# Two helices on phenolic acid decarboxylase: reading an interface mutation by mutation

## How the starting design sits

The starting design is a 65-residue minibinder posed against a fungal phenolic acid decarboxylase, an enzyme that removes carbon dioxide from phenolic acids. The target sequence shown may be one domain of the protein.

Target sequence: MGLPQFFTHSALHPSFKDDILDTHLVYDYDAADENGNPEKWRYEFWFFSENRVIYSIHGGPMKGRLNYQTCAYQCVRPGEIWQCNFLEETGTFVSLIYDIPNKRISTGAAFSKGHWEQPQDAHGDKRNPEDLERWRALSKLGTQTERLVLAEQASILEVFKGAGQLQPIAKDAPTF

Starting design: SKSLPRDEFVDRVLDNYQSKFKFYLEEAKKAEESGDYDDDYVDLLYMVARAYYLAYLNLQQVLRS

Predicted complex (target, then binder):
Amino acid sequence: MGLPQFFTHSALHPSFKDDILDTHLVYDYDAADENGNPEKWRYEFWFFSENRVIYSIHGGPMKGRLNYQTCAYQCVRPGEIWQCNFLEETGTFVSLIYDIPNKRISTGAAFSKGHWEQPQDAHGDKRNPEDLERWRALSKLGTQTERLVLAEQASILEVFKGAGQLQPIAKDAPTF
Amino acid sequence: SKSLPRDEFVDRVLDNYQSKFKFYLEEAKKAEESGDYDDDYVDLLYMVARAYYLAYLNLQQVLRS
């Protein structure tokens, strides 16, 4: 039996092209450092295609991480709210809600035990085979119920079309 | 915006996530009980089910804020 089609979706709402496709977000999570002082964690996120996202992390515990994932989009309200969901090789699941008119991001993440307890091994770049294999190893630590769930909010600083400084991938690049 | 009001668009999305959560949870249980699949495949099915559950919860949380 093949892998489940988690990241498939029904036909996307026609507004996908304008709302999501090729859109590049730069945003800061409202976070805190180890001492509780306010700190901004900057992320870049590019809705590359109907089933792929590409991102780069510039601040916070995962600073330096470069990744791309198969994703599933859900139009909540055309022109207003979209949800982008993806499962990562670390075993971590991410659900990103993009609020277009208010320029806000609401992200829920369920970290695998491996990713949360050994975050050093989740750094790197998916394009590096050694990093990818290390990420896959993290997903096997613990059980599927041993997850740390976090909810984070972010303010969007920039919205534009195109790659910016992110590197594109092949249209059918393998993920997961 | 302070919160996302619940309406028929949002209800449709929440129903879809819930349906997919239930579907993949049942597929995971069937695969596990059959003994025909390795543990990694069974774990993947459980992961997918839980991912839909998280997507459901994340959307719900935006509605309450």
């Amino acid at each position: 039996m093949g892998l489940p089609q988690f990241f498939t979706h029904s036909a996307l709402h026609p507004s996908f092209k304008d709302d999501i496709l090729d859109t590049h977000l730069v945003y800061d999570y409202d976070a805190a450092d180890e001492n509780g002082n306010p700190e901004k964690w900057r992320y870049e996120f590019w809705f590359f295609s109907e089933n792929r996202v590409i991102y780069s992390i510039h601040g916070g515990p995962m600073k330096g991480r470069l990744n791309y994932q198969t994703c599933a989009y859900q139009c909540v309200r055309p022109g207003e709210i979209w949800q982008c969901n993806f499962l990562e090789e670390t075993g971590t699941f991410v659900s990103l809600i993009y609020d277009i008119p208010n320029k806000r991001i609401s992200t829920g993440a369920a970290f695998s035990k491996g990713h949360w307890e050994q975050p050093q091994d989740a750094h790197g770049d998916k394009r590096n085979p050694e990093d990818l294999e290390r990420w896959r190893a993290l997903s096997k630590l613990g059980t599927q119920t041993e997850r740390l769930v976090l909810a984070e909010q972010a303010s969007i600083l920039e919205v534009f079309k195109g790659a910016g400084q992110l590197q594109p991938i092949a249209k059918d690049a393998p993920t997961f | 915006s302070k919160s996302l009001p619940r309406d028929e668009f949002v209800d449709r999305v929440l129903d879809n996530y819930q349906s997919k959560f239930k579907f993949y949870l049942e597929e995971a249980k069937k695969a596990e009980e059959s003994g025909d699949y390795d543990d990694d495949y069974v774990d993947l099915l459980y992961m997918v089910a839980r991912a839909y559950y998280l997507a459901y919860l994340n959307l719900q949380q935006v509605l309450r804020s």

Two binder helices do most of the work. Helix 1 runs by the target strand holding Q74 and R77, where the binder's Y17 packs against Q74 and Q83 and hydrogen-bonds to Q83 and N85. In the loop before it, D7 forms a salt bridge with R77. Helix 2 covers more ground: V48, A51 and Y52 rest on the target's F6, L54 reaches F93 and A110, and N58, L59 and V62 lie along the strands around S95 and I97. At its near end, M47 and R50 meet Q144.

Structures and outcomes alike are computed: no measured affinity stands behind any verdict here, and whether any of these designs really binds is unknown.

## Helix 2 over F6 and F93

Step 1 was V48E+Y52R, two mutations in the middle of helix 2. The modelled affinity was flagged down, so the working design stayed as it was. Both original side chains had rested on the target's F6. E48 moved to L3 instead, and R52 found no stable partner. The likely reason is that charged groups are poor replacements for nonpolar and aromatic ones beside a phenylalanine.

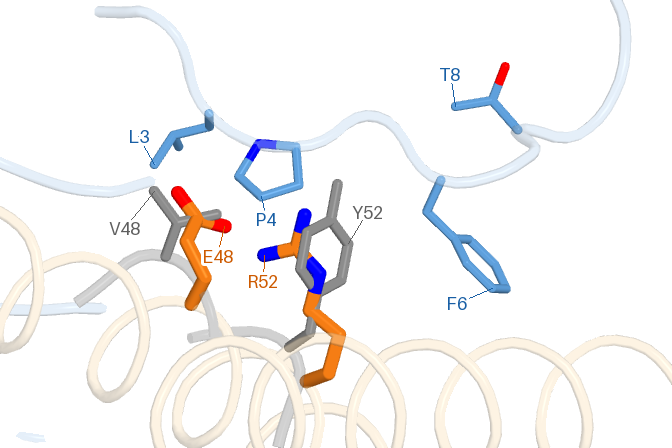
V48E+Y52R, with the old side chains in gray, the new ones in orange and target residues L3, P4, F6 and T8 in blue. Each close-up shows one of several predicted models, with close polar atoms joined by dashes; some don't hold up in repeat predictions, and the text doesn't count them.

Step 2 was A51D, also in helix 2. Its predicted effect on target engagement was an improvement over the working design, and it was carried forward. A51 had touched the target's F6 and F93. D51 kept the F93 contact, gave up F6 and formed a salt bridge with R147. Pairing opposite charges probably helped, even though the binder's D40 lost its own salt bridge with K140.

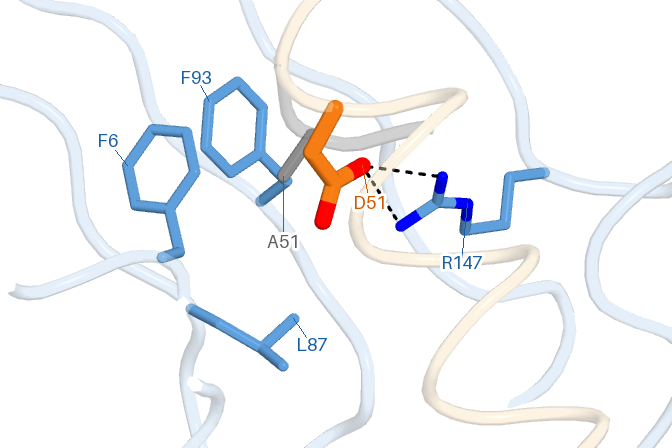
A51D, shown with target residues F6, L87, F93 and R147.

Step 3 was Y41P, near the start of helix 2. What happened to predicted binding was that it went down, by a large margin, and the mutation was dropped. Neither Y41 nor P41 had a lasting contact with the target, so the direct contacts explain little. Proline fits poorly within helices, and a disturbed helix may be why Y52 lost its hydrogen bond to the backbone of the target's F6.

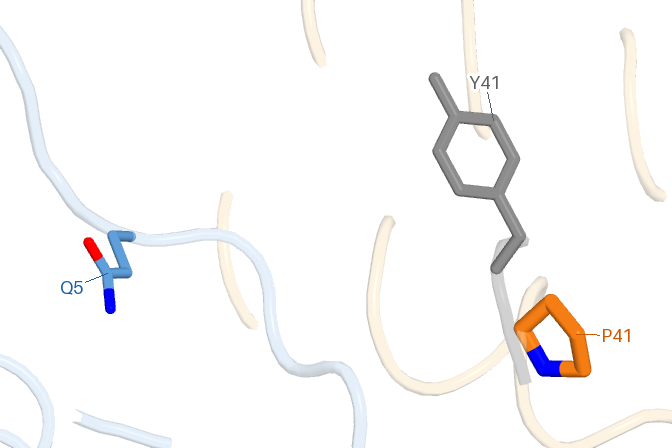
Y41P, shown with target residue Q5.

Step 4 was Y52L+A55E, both in helix 2. The affinity flag was again a prediction, and it read sharply down; the working design was kept. Y52 had packed against F6 and hydrogen-bonded to its backbone, and L52 did neither. E55 kept the backbone hydrogen bond from position 55 to Q83 and added contacts with N85 and F93. Those gains evidently did not compensate, perhaps because leucine lacks tyrosine's hydroxyl and glutamate brings a charge up to F93.

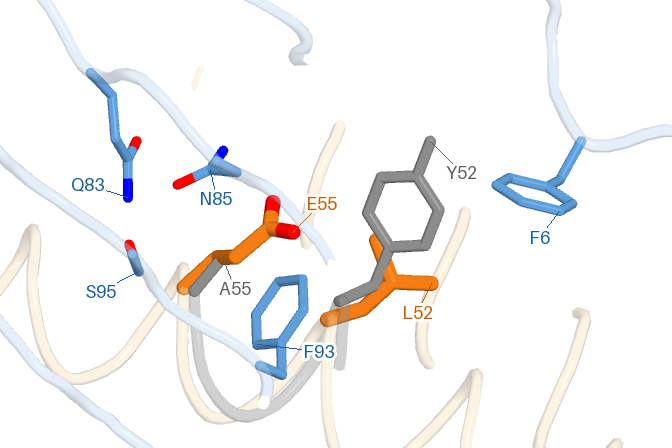
Y52L+A55E, shown with target residues F6, Q83, N85, F93 and S95.

## From the C75–R77 strand back to F6

Step 5 was F9K, in the first turns of helix 1. Relative to the working design, predicted engagement was greatly reduced, and F9 was retained. The phenylalanine had lain across the target's C75, V76, R77 and P78, while K9 only grazed V76. Lysine also brings a positive charge towards R77, which is a plausible source of the penalty.

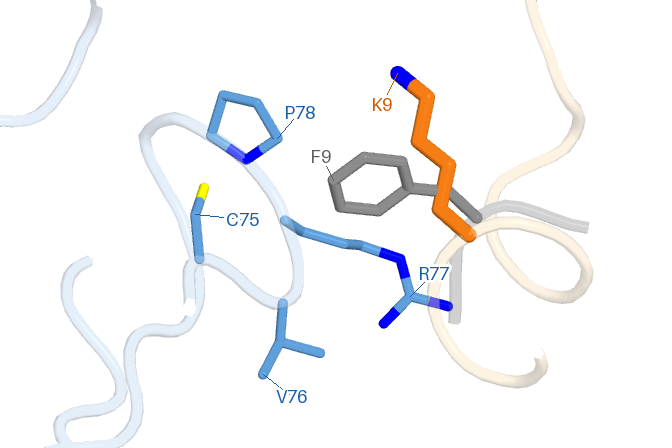
F9K, shown with target residues C75, V76, R77 and P78.

Step 6 was Y52S, this time a single mutation at the helix 2 tyrosine. Predicted binding went down, again by a large margin, and Y52 stayed. Serine kept only a glancing touch on F6 and lost the hydrogen bond to its backbone. A small side chain probably cannot replace both the aromatic surface and the reach of tyrosine.

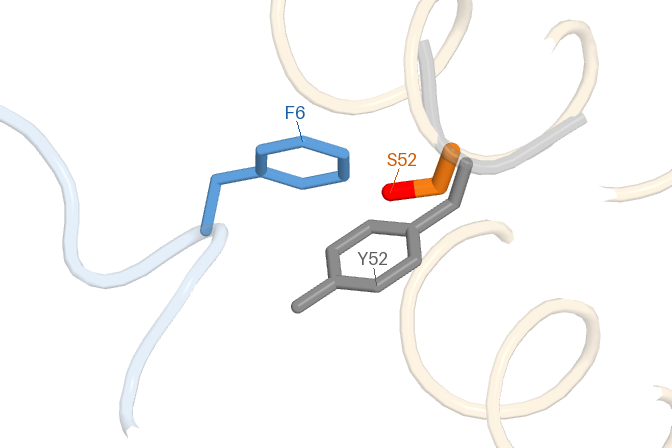
Y52S, shown with target residue F6.

Step 7 was Y52A, at the same position. The computed affinity flag was down, plainly though not as severely as with serine, and the mutation was not kept. Alanine also lost the hydrogen bond and nearly all contact with F6. New contacts from Y41 to M1 and from V48 to P4 did not make up the difference. The inference is the same: too little side chain remained at F6.

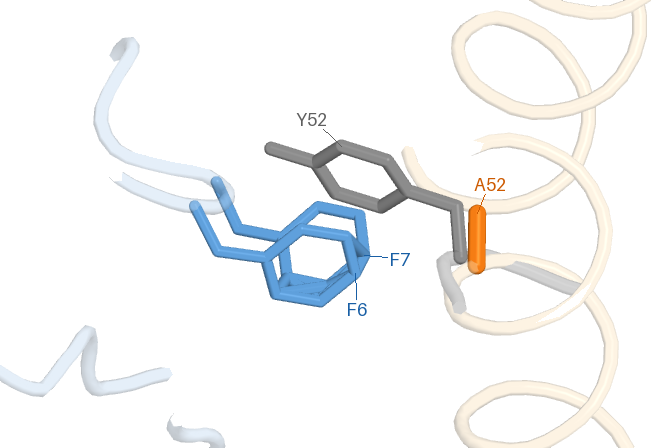
Y52A, shown with target residues F6 and F7.

Step 8 was L44Y+D51Y, both in helix 2. The predicted effect on target engagement was a large reduction, so neither was adopted. Y44 still packed against P4, as L44 had. Y51 exchanged the F93 contact and the R147 salt bridge for contacts with F6 and N85, and nearby Y52 lost its hydrogen bond to F6. Tyrosine is much bulkier than aspartate and carries no charge for R147, which may account for the loss, though the pair was not separated.

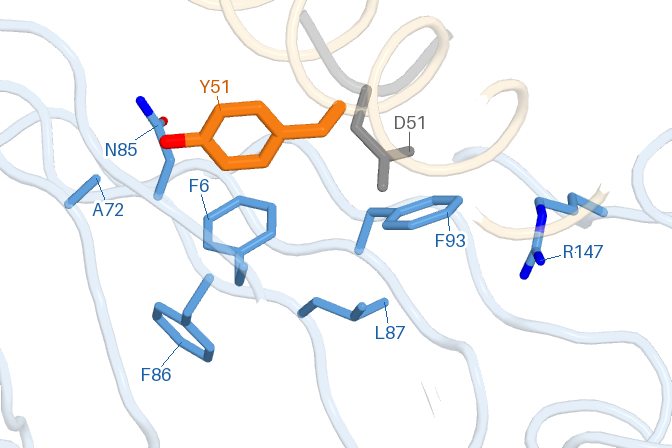
D51Y from the L44Y+D51Y pair, shown with target residues F6, A72, N85, F86, L87, F93 and R147.

## F93, Q74 and the Q144–R147 end

Step 9 was Y24L+L54V, one mutation in each helix. Predicted binding went down, and the working design was unchanged. Position 24 only brushed F6 before and after. In helix 2, L54 had packed against the target's F93 and A110, whereas V54 kept only F93. Valine's smaller size may leave this nonpolar patch less well filled.

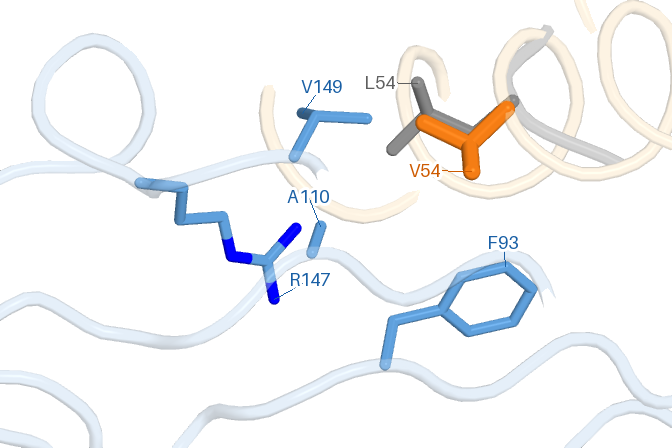
L54V from the Y24L+L54V pair, shown with target residues F93, A110, R147 and V149.

Step 10 was V13L, on the face of helix 1 near Q74. The model flagged affinity down, and V13 was kept. Leucine held the Q74 contact and gained V76, so the site itself looked richer. Elsewhere, F9 lost P78, Y17 lost its packing on Q74 and M47 lost L87. The longer side chain may have displaced its neighbors.

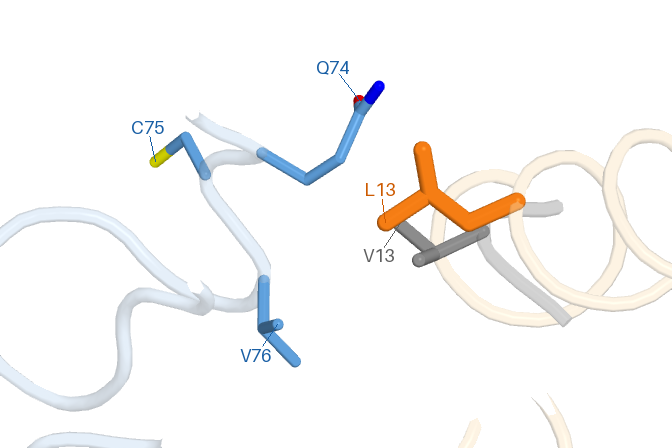
V13L, shown with target residues Q74, C75 and V76.

Step 11 was Y24L+M47S. Target engagement was predicted to be reduced relative to the working design, and the pair was set aside. L24 lost even the faint touch on F6. At the near end of helix 2, M47 had covered the target's L87, Q144 and R147; S47 packed only against Q144, although its backbone formed a hydrogen bond to R147. Serine is probably too short to cover this area.

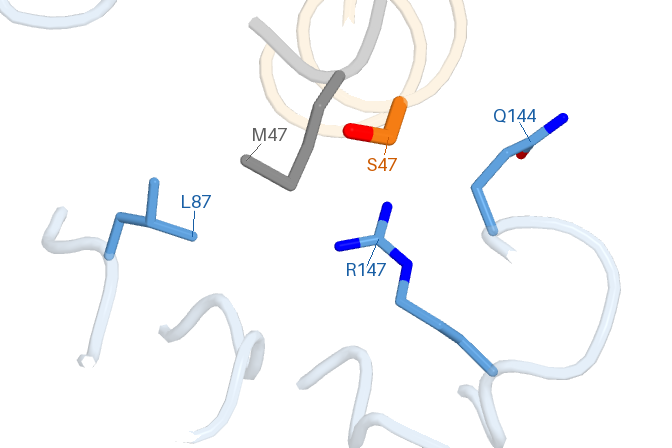
M47S from the Y24L+M47S pair, shown with target residues L87, Q144 and R147.

Step 12 was D51S+L54V, both in helix 2. Predicted binding went down once more, and D51 and L54 stayed. S51 still met F93 but lost the salt bridge with R147, while V54 this time kept both F93 and A110. New hydrogen bonds from R50 and N58 to the target's backbone did not rescue the design. Losing the charge pair is a reasonable explanation, but the two mutations cannot be judged separately.

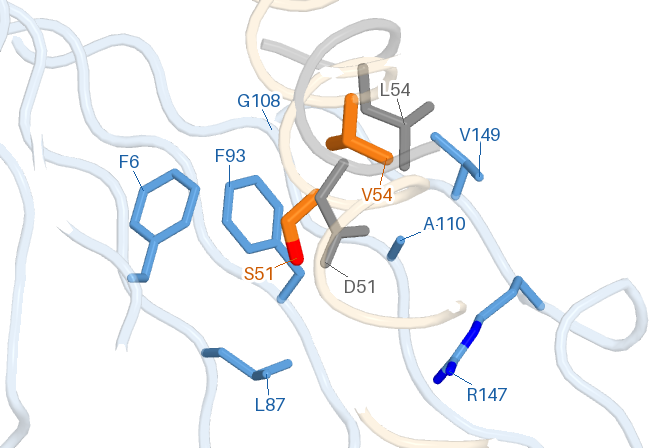
D51S+L54V, shown with target residues F6, L87, F93, G108, A110, R147 and V149.

## The polar ends: R77 and R147

Step 13 was F9Q+M47Q, one mutation in each helix. The predicted affinity flag was up, and both were carried forward. Q9 gave up F9's broad packing for a hydrogen bond to the backbone of C75. Q47 lost L87 but still reached Q144 and R147. Glutamine's uncharged polar group may suit both sites, yet the contacts do not fully explain the gain: D7 lost its salt bridge with R77, and N58 its packing on S95.

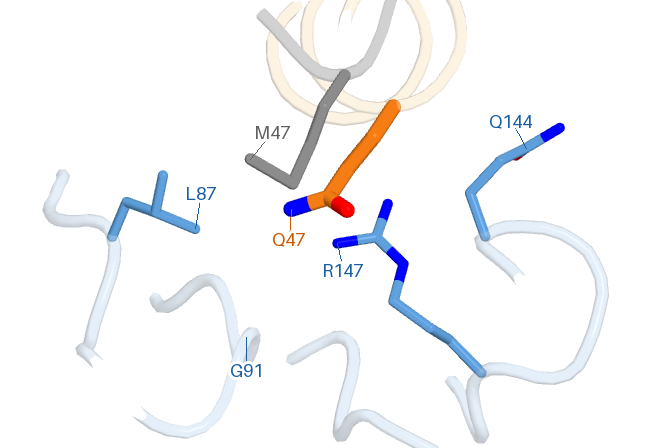
M47Q from the F9Q+M47Q pair, shown with target residues L87, G91, Q144 and R147.

Step 14 was R6K+Y41S, in the leading loop and early helix 2. Predicted engagement was comparable to the working design, which was left unchanged. R6 had paired with the target's E80 but also sat close to the like charge of R77; K6 touched nothing steadily. S41 lost Y41's contact with M1. The crowding of like charges may explain why losing R6's contacts cost so little.

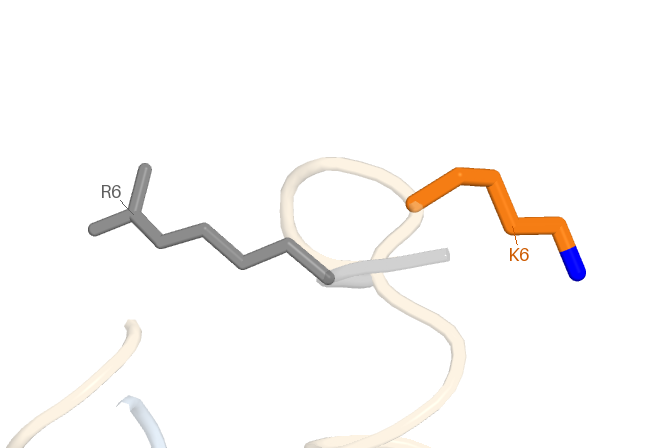
R6K from the R6K+Y41S pair, with the old binder laid onto the new pose and no target residue close enough to be drawn.

Step 15 was Q9F+D51V, restoring the original residue at position 9 while altering position 51. Predicted binding stayed put, and neither mutation was taken up. F9 lost the hydrogen bond to C75 and only skimmed V76. V51 lost the salt bridge with R147 but settled among F7, N85, F86, L87 and F93. That nonpolar packing may have offset the missing charge pair.

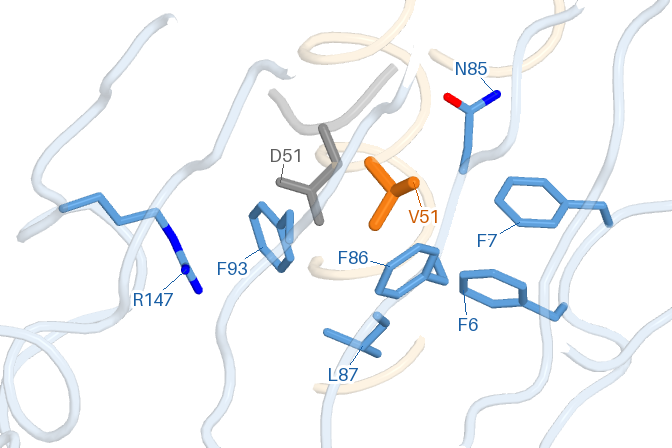
D51V from the Q9F+D51V pair, shown with target residues F6, F7, N85, F86, L87, F93 and R147.

## Along the S95–S106 strands, and across to T8

Step 16 was A55M+N58H, both in the second half of helix 2. The modelled affinity was flagged up, and the pair joined the working design. M55 kept its backbone hydrogen bond to Q83 and added packing on F7, N85 and F93. H58 kept N58's hydrogen bonds to S95, gained another to S106, and spread over I97, T107 and G108. Larger side chains that still fit the local chemistry probably helped, although the two contributions remain unresolved.

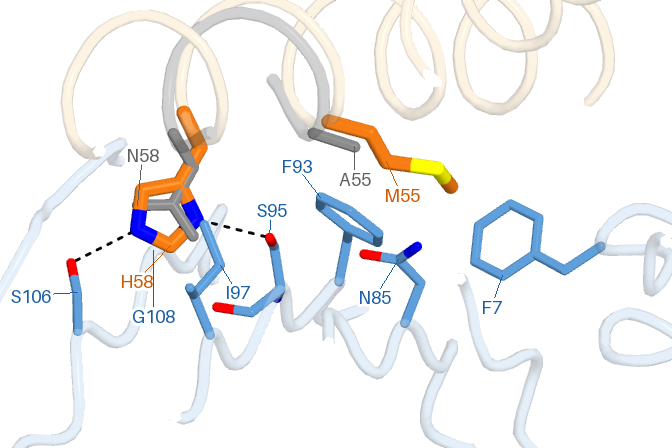
A55M+N58H, shown with target residues F7, N85, F93, S95, I97, S106 and G108.

Step 17 was N16H, in helix 1. Its predicted effect on target engagement was nil relative to the working design, so N16 remained. Asparagine had only skimmed Q74; histidine skimmed Q74 and T8, while K20 lost its hydrogen bond to T8. With such light contact either way, a flat result is unsurprising.

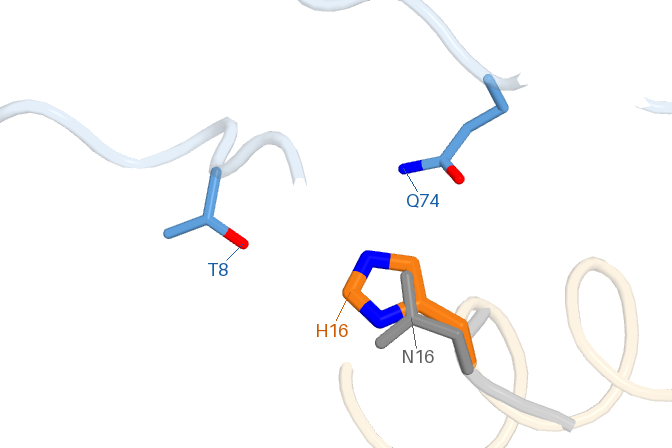
N16H, shown with target residues T8 and Q74.

The best design overall was therefore the one reached at step 16, carrying F9Q, M47Q, A51D, A55M and N58H. It was predicted to bind far better than the start.

Final design: SKSLPRDEQVDRVLDNYQSKFKFYLEEAKKAEESGDYDDDYVDLLYQVARDYYLMYLHLQQVLRS

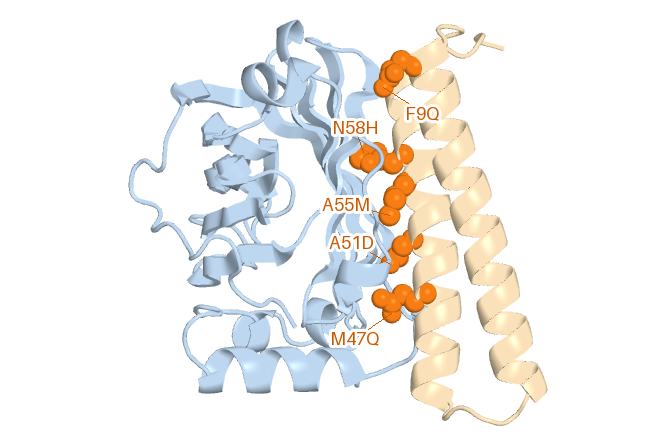
The whole final complex, with the target in pale blue, the binder in pale orange and the side chains that differ from the start as orange spheres.

## What this target wants from a binder

The predictions favor a helix 2 that matches a mixed surface residue by residue. Position 52 calls for tyrosine, which can both pack by F6 and F7 and hydrogen-bond to the backbone there; serine and alanine each lost ground alone, and arginine and leucine did so in pairs. Position 51 favors aspartate facing R147. Valine held level in a pair, while serine and tyrosine fell in theirs.

Leucine looks preferable to valine at position 54, by F93, though both tests were paired. Methionine at 55 and histidine at 58 are favored together, covering F93 and the S95–S106 strands. At 47, a side chain long enough to reach Q144 and R147 seems useful: glutamine rose in its pair and serine fell in its own.

On helix 1, valine at 13 is preferred to leucine, and Y17 keeps its place by Q74 and Q83 in the final model. Position 9 accepts glutamine, but lysine near R77 is best avoided. So are proline at 41, charged side chains set against F6, and small residues where tyrosine 52 does its work.